The surface that the binder covers on its target, a DUF2281 domain-containing protein, is made of helices and adjoining loops. It combines aromatic and small aliphatic side chains with several basic ones. The binder is a nanobody (VHH). All complexes described here are modelled, and the binding outcomes drawn from them are predictions rather than measurements.

Target sequence: MNEDNSKRIWAYMQKAGDRLAGKLPPSRHHPKGRNPYAHIAICVRSKFEMTYKEIPDERIDEVIEYIEHLVQNPS

Starting nanobody: EVQLVESGGGVVQPGGSLRLSCAASGFISDDYLMSWVRQAPGKGPEWVSWILDEGDNTFYADSVKGRFTISRDNSKNTLYLQMNSLRPEDTALYYCATDDLEDPYGYSSSQGTLVTVSS

Predicted structure:
Amino acid sequence: MNEDNSKRIWAYMQKAGDRLAGKLPPSRHHPKGRNPYAHIAICVRSKFEMTYKEIPDERIDEVIEYIEHLVQNPS
Amino acid sequence: EVQLVESGGGVVQPGGSLRLSCAASGFISDDYLMSWVRQAPGKGPEWVSWILDEGDNTFYADSVKGRFTISRDNSKNTLYLQMNSLRPEDTALYYCATDDLEDPYGYSSSQGTLVTVSS
């Protein structure tokens, strides 16, 4: 992604983490609580097999749609 | 396995400053999200600040924005938190944590260092 789109996606990911805060199911691997911001970053990297900054600009709407899915389906 | 050792906690007056350090041993890369977390007595954890992509992407909780600065020195595998303008409500156990962006089970945290802000 170009720099403007990378900043836009980063901000969107942080706002998505805010929306997920307190909503993620507990995990024994996170005894002190789950980090919703890490969850979003992990899922995006897993789905697209690259960091958000490496995703082509043409796919920005796909990235936003997936992040929205993550917020609506906390797992 | 990443092992994390923090230092720099202590007692400080309101308005004072402290610098926390978190040294990582073992594996660390720009594929890890590194964060500072605090937990006050009787409260849940609060993610204070985190950093990704060798320092290009930082985030701060609203409660600390403008007062705290996170940074990472990848050559020393060390995470820092510069805390300025400290307030009594900043009193907590501070620890650092890592999340592996490629493994949802790749979580590590330090034991924590106490920061006490008291007159």
């Amino acid at each position: 992604m170009n720099e403007d789109n990378s900043k836009r996606i980063w901000a969107y990911m942080q706002k998505a983490g805010d929306r997920l805060a307190g909503k993620l199911p507990p995990s024994r691997h996170h005894p002190k609580g789950r980090n919703p911001y890490a969850h979003i970053a992990i899922c995006v990297r897993s789905k697209f097999e690259m960091t958000y900054k490496e995703i082509p600009d043409e796919r920005i709407d796909e990235v936003i749609e997936y992040i929205e899915h993550l917020v609506q389906n906390p797992s | 396995e990443v092992q994390l050792v923090e230092s720099g906690g202590g007692v400080v007056q309101p308005g004072g400053s402290l610098r926390l350090s978190c040294a990582a041993s073992g594996f660390i890369s720009d594929d890890y999200l590194m964060s500072w977390v605090r937990q006050a007595p009787g409260k849940g954890p609060e993610w204070v600040s985190w950093i990704l992509d060798e320092g290009d992407n930082t985030f701060y909780a609203d409660s600390v924005k403008g007062r705290f600065t996170i940074s990472r020195d990848n050559s020393k595998n060390t995470l820092y938190l510069q805390m300025n303008s400290l307030r009594p409500e900043d009193t907590a156990l501070y620890y650092c944590a890592t999340d592996d962006l490629e493994d949802p089970y790749g979580y590590s945290s330090s034991q924590g260092t106490l920061v006490t802000v008291s007159s």

At the outset, binder W50, L52, N57 and F59, in and around CDR2, cover target W10, Q14, Y37 and Y52. Binder D31 and E102 pair with target R45, while the framework meets the target loop from K32 to N35. All mutations are in the binder, and each mutant is compared with its parent, the best design so far.

## P104Y/Y105D

The binder bearing P104Y/Y105D in CDR3 is predicted to engage the target about as tightly as the parent does. P104 only grazes target H30 and I42, whereas tyrosine rests on I42 and hydrogen-bonds to target R34 and H39. D105 keeps the contact with target H29 and adds a hydrogen bond. Binder W50 loses its bond to target Q14, perhaps offsetting these gains. Neither mutation is kept.

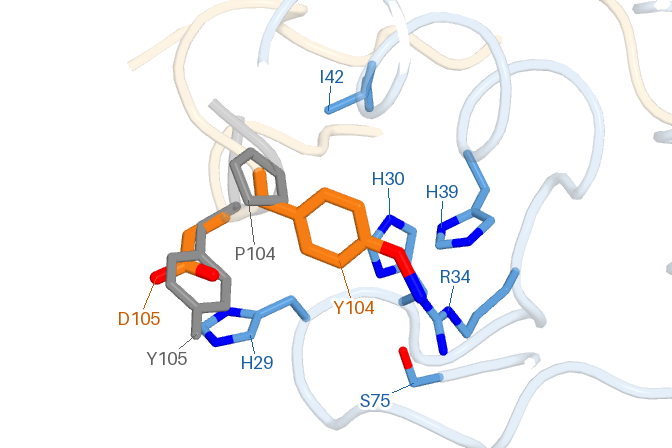
P104Y/Y105D near target H29, H30, R34, H39 and I42, with old side chains gray, new ones orange and target residues blue. Here and below, any dashes link polar atoms that lie close in one sampled model; the text follows the consensus of the predictions, so the two can differ.

## D100Q

Variant D100Q behaves in the model as a compromised binder and is discarded. The aspartate merely brushes target I42, yet with glutamine the binder cannot be placed reliably. So faint a contact does not explain the loss.

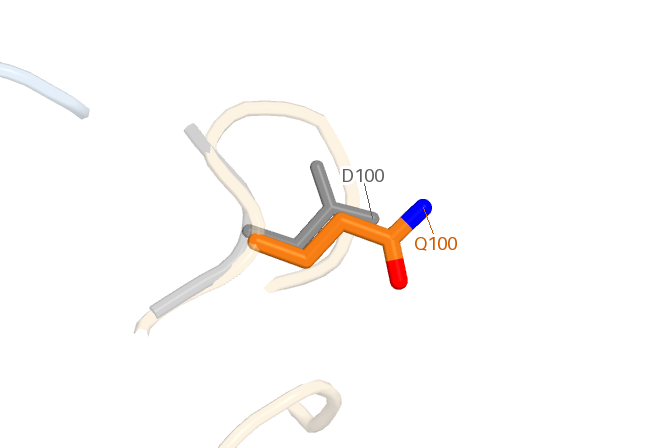
D100Q, with no target residue close enough to be drawn.

## D103N

With D103N introduced, the predicted affinity holds steady. Neither side chain makes a lasting contact with the target, so this CDR3 charge appears dispensable. The parent is retained.

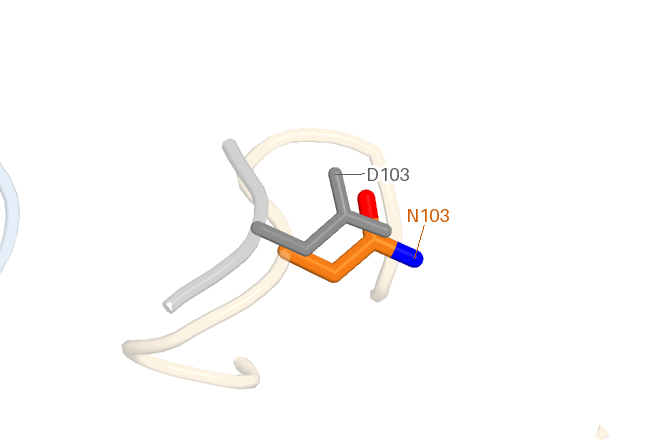
D103N, with no target residue within drawing range.

## L101Y/E102W

The binder bearing L101Y/E102W is expected to engage the target less tightly than the parent does and is set aside. In the parent, L101 lies against target A41, and E102 both contacts and forms a salt bridge with target R45. The mutant has no dependable pose. Added bulk or lost charge could be responsible, and the two mutations are not separated here.

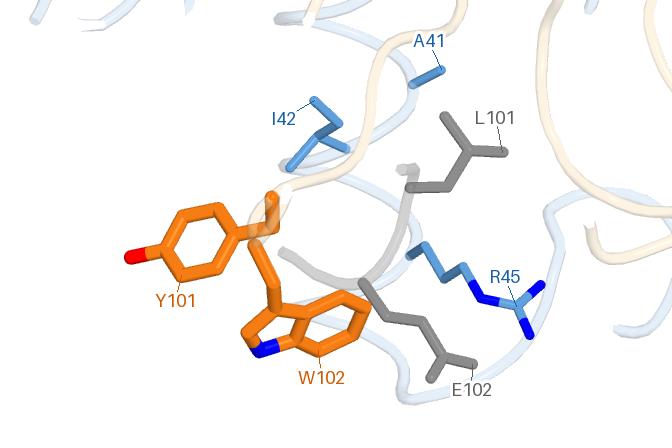
L101Y/E102W laid onto the parent's pose, beside target A41, I42 and R45.

## E102W

Variant E102W is modelled as a compromised binder and is also dropped. Replacing the glutamate that pairs with target R45 is enough to leave the binding mode uncertain. Tryptophan could therefore account for the preceding loss, although this does not show that L101Y is harmless.

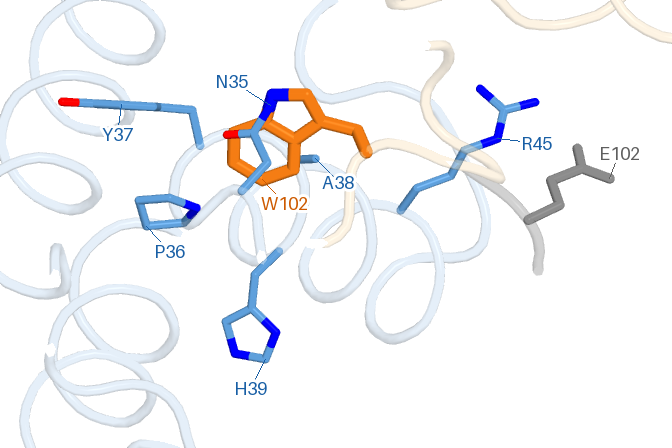
E102W laid onto the parent's pose, with target N35 to H39 and R45.

## F59S

With F59S introduced, the computed affinity rises, and this mutant becomes the parent. Phenylalanine, at the end of CDR2, simply leans on target Q14, while serine keeps that contact and adds a hydrogen bond. Binder W47 gains contacts with target P36 and Y37, and binder N57 bonds to target K53. A small hydroxyl side chain probably suits the glutamine amide and lets its neighbours settle closer.

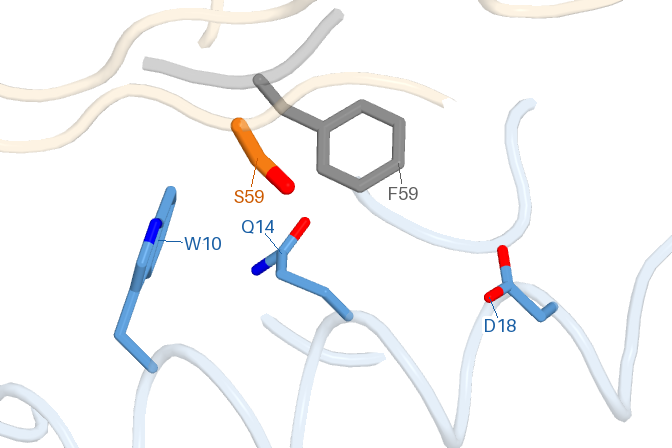
F59S beside target W10, Q14 and D18.

## Y105D

The binder bearing Y105D is predicted to hold the target about as tightly as the parent does. Either side chain sits against target H29, so the aromatic ring seems unnecessary. A hydrogen bond gained between binder S109 and target K32 brings no evident advantage, and Y105 stays.

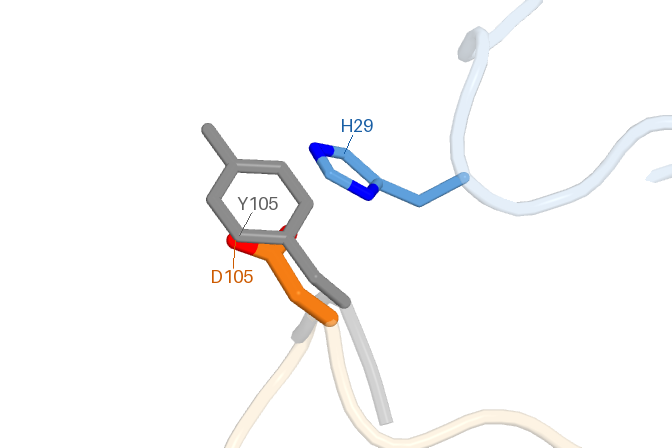
Y105D beside target H29.

## D31L

Variant D31L behaves in the model as a severely compromised binder and is rejected. Leucine cannot form the salt bridge that links this CDR1 position to target R45, and no reliable pose emerges. The arginine appears to need an acidic partner on this loop.

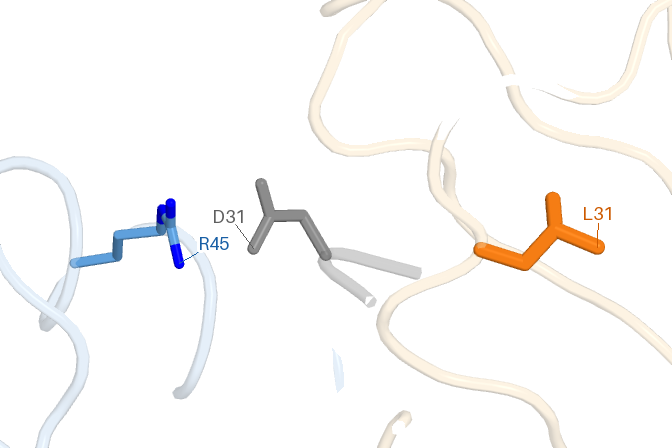
D31L laid onto the parent's pose, next to target R45.

## S59M/L101F

With S59M/L101F introduced, the predicted affinity falls, and the parent stands. Methionine removes the hydroxyl that bonds to target Q14, and phenylalanine enlarges the side chain that meets target A41. Either might crowd the interface, but the mutant's placement is too uncertain to tell.

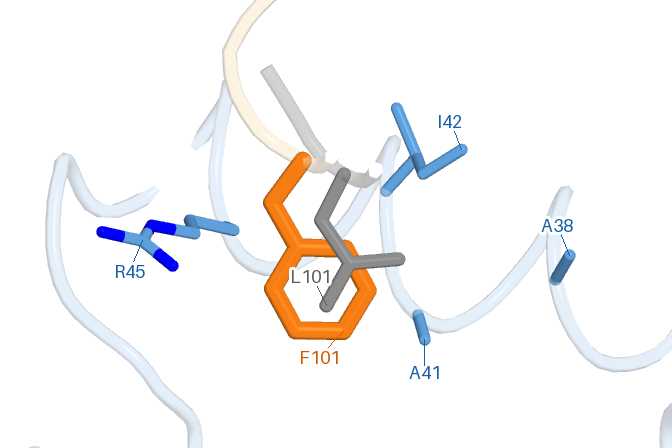
L101F near target A38, A41, I42 and R45.

## W50S/E102P

The binder bearing W50S/E102P is expected to engage the target far less tightly than the parent does. Serine removes an indole that spans target W10, Q14 and Y37, while proline gives up the salt bridge to target R45 and constrains the CDR3 backbone. No convincing complex results, and the loss cannot be assigned to one mutation. Both are discarded.

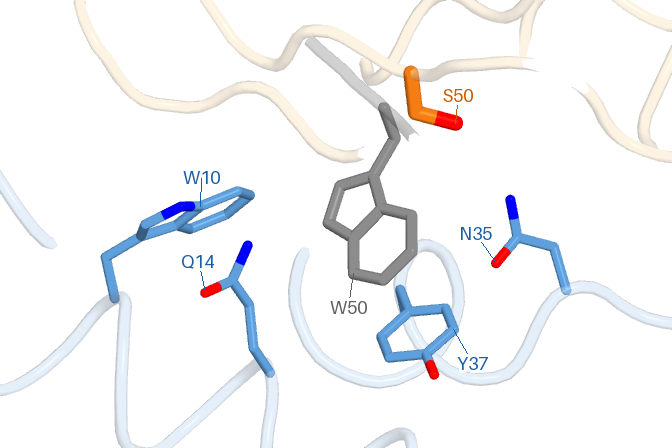
W50S near target W10, Q14, N35 and Y37.

## N57W

Variant N57W is modelled as roughly equivalent to the parent and is not adopted. Asparagine touches target W10 and hydrogen-bonds to target Y52 and K53. Tryptophan instead lies across target S6, W10 and K53, so broader packing may compensate for the missing bonds.

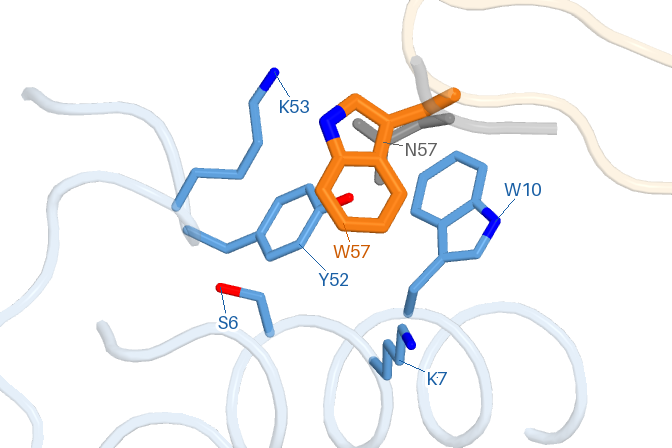
N57W among target S6, K7, W10, Y52 and K53.

## E102L

With E102L introduced, the computed affinity rises, and the mutation joins F59S in the parent. Leucine forfeits the salt bridge but stays against target R45, which binder L101 now also contacts. The gain comes despite binder D56 approaching the like-charged target E3. Leucine plausibly suits the aliphatic stem of the arginine, suggesting that E102W suffers from its size or shape more than from lost charge.

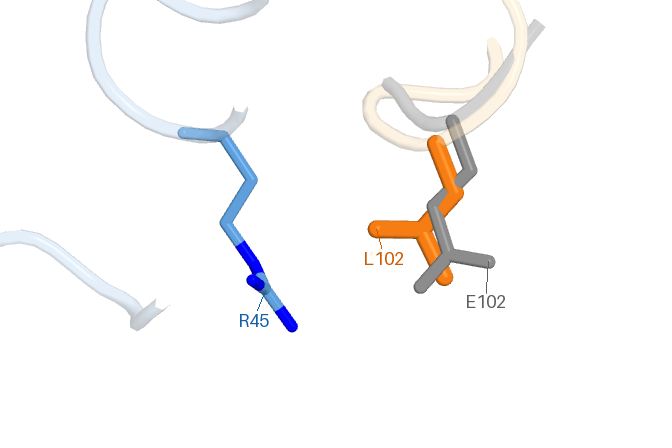
E102L beside target R45.

## N57S

The binder bearing N57S is predicted to engage the target far more tightly than the parent does, and replaces it. Serine preserves the contact with target W10 and the hydrogen bond to target Y52, and now nestles against that tyrosine, as does binder L52. The bond from position 57 to target K53 disappears, but binder D56 forms a salt bridge with that lysine and no longer lies near target E3. Although binder S59 loses its packing against target Q14, the shorter side chain seems to let CDR2 seat better.

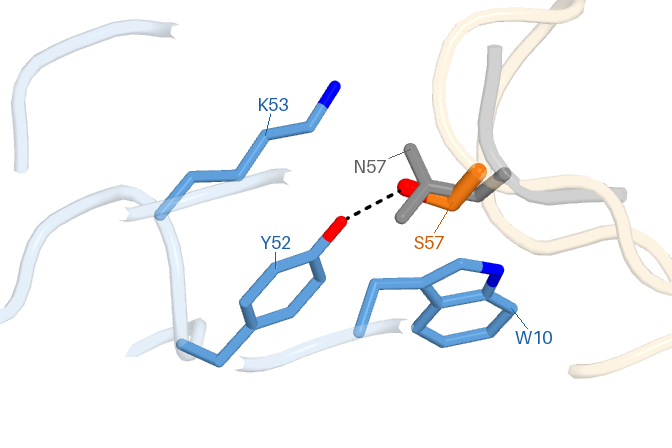
N57S beside target W10, Y52 and K53.

## S57N/S59F

Variant S57N/S59F behaves in the model as a greatly compromised binder. Restoring both starting residues removes the serines that hydrogen-bond to target Y52 (from position 57) and to target W10 and Q14 (from position 59), and the pose becomes indeterminate. This agrees with the earlier single mutants, and both serines stay.

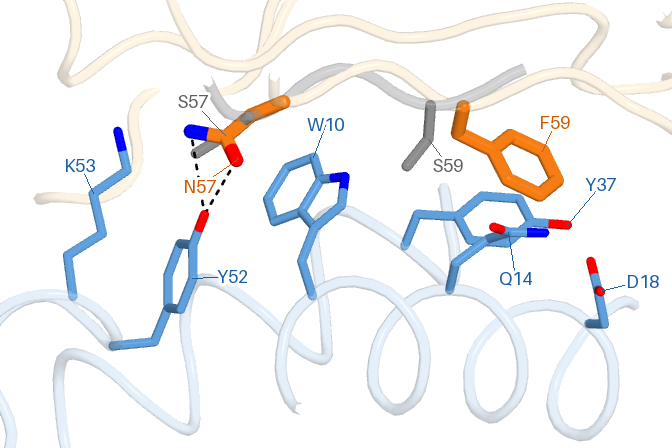
S57N/S59F with target W10, Q14, Y37, Y52 and K53.

## L33F/S57V

With L33F/S57V introduced, the predicted affinity falls sharply, and the pair is rejected. In CDR1, L33 only skims target N35, Y37, A38 and A41, whereas phenylalanine presses on N35 and A38. Valine still contacts target W10 and Y52 but has no hydroxyl to bond with the latter. The binder shifts, gaining contacts with target H29 and H30 while its W47, W50 and L52 lose packing on target G33, Q14 and W10, respectively. Either mutation could drive the shift.

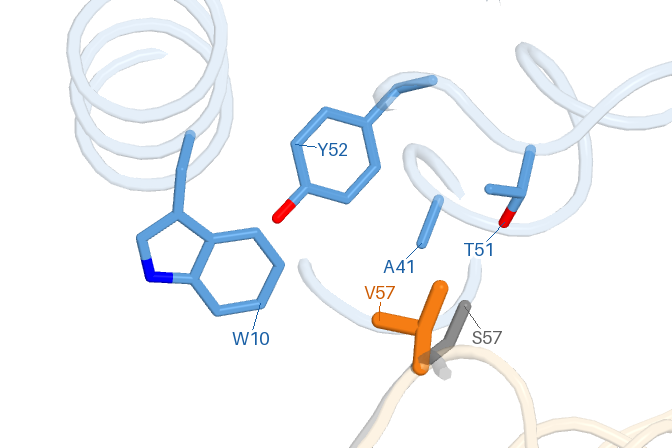
S57V with the parent laid onto the new pose, near target W10, A41, T51 and Y52.

## L33F/E54D

The binder bearing L33F/E54D is expected to engage the target more tightly than the parent does, and both mutations are carried forward. F33 turns the glancing contacts of leucine into packing across target N35, Y37, A38 and A41, and also reaches target I42. D54 forms a salt bridge with target K53, where E54 has no stable partner. Binder D30 takes over from D31 in pairing with target R45, and binder Y32 meets target A41 and R45, while binder W47 and W50 lose some packing. Neither mutation can be credited alone, but the tolerance of F33 here points to valine, or the combination, as the previous mutant's difficulty.

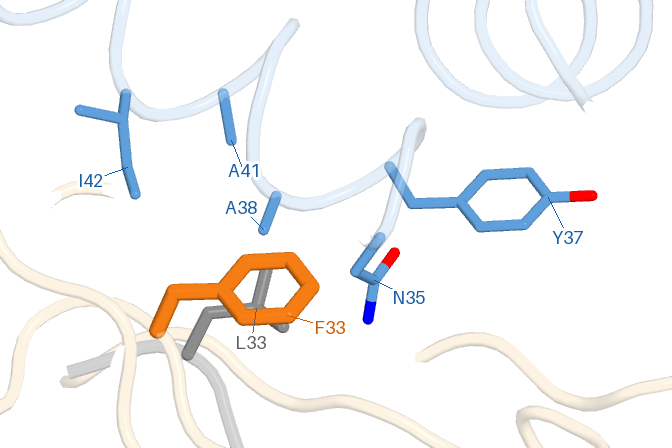
L33F among target N35, Y37, A38, A41 and I42.

## D100S

Variant D100S is modelled as about equivalent to the parent, which is retained. Serine, like aspartate, scarcely reaches target I42. The earlier loss with glutamine may thus reflect length rather than charge, although the parents differ.

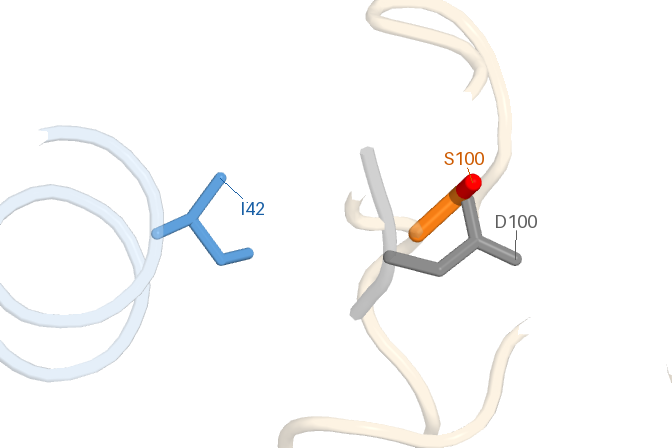
D100S beside target I42.

## The resulting interface

The best design carries L33F/E54D/N57S/F59S/E102L. Its interface is modelled with confidence, and it is predicted to bind far better than the starting nanobody.

Final sequence: EVQLVESGGGVVQPGGSLRLSCAASGFISDDYFMSWVRQAPGKGPEWVSWILDDGDSTSYADSVKGRFTISRDNSKNTLYLQMNSLRPEDTALYYCATDDLLDPYGYSSSQGTLVTVSS

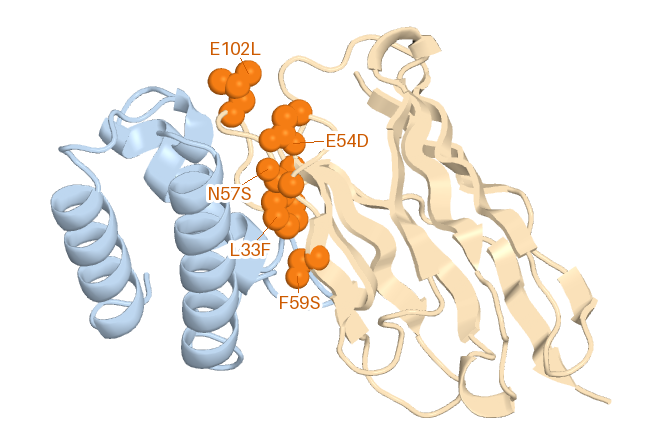
The whole final complex, with the target pale blue, the binder pale orange and side chains that differ from the start as orange spheres.

The predictions favor an aromatic core, with binder F33, W47 and W50 covering the target around N35 to A38. Beside it, they favor small hydroxyl side chains at binder positions 57 and 59, facing target W10, Y52 and Q14. Acidic residues complement the basic sites, with a CDR1 aspartate (D31 initially, D30 finally) for target R45, and binder D54 and D56 for target K53. Leucine is the preferred residue among those tried at position 102, although it has no steady contact in the final complex.

The changes to avoid are leucine at binder position 31, glutamine at 100, tryptophan at 102 and a return to the starting residues at 57 and 59. Valine at 57, methionine at 59, aromatics at 101, proline at 102 and loss of W50 are suspect, but appear only in double mutants. Binder positions 103 to 105 tolerate the mutations tried, and extra hydrogen bonds there bring no predicted gain.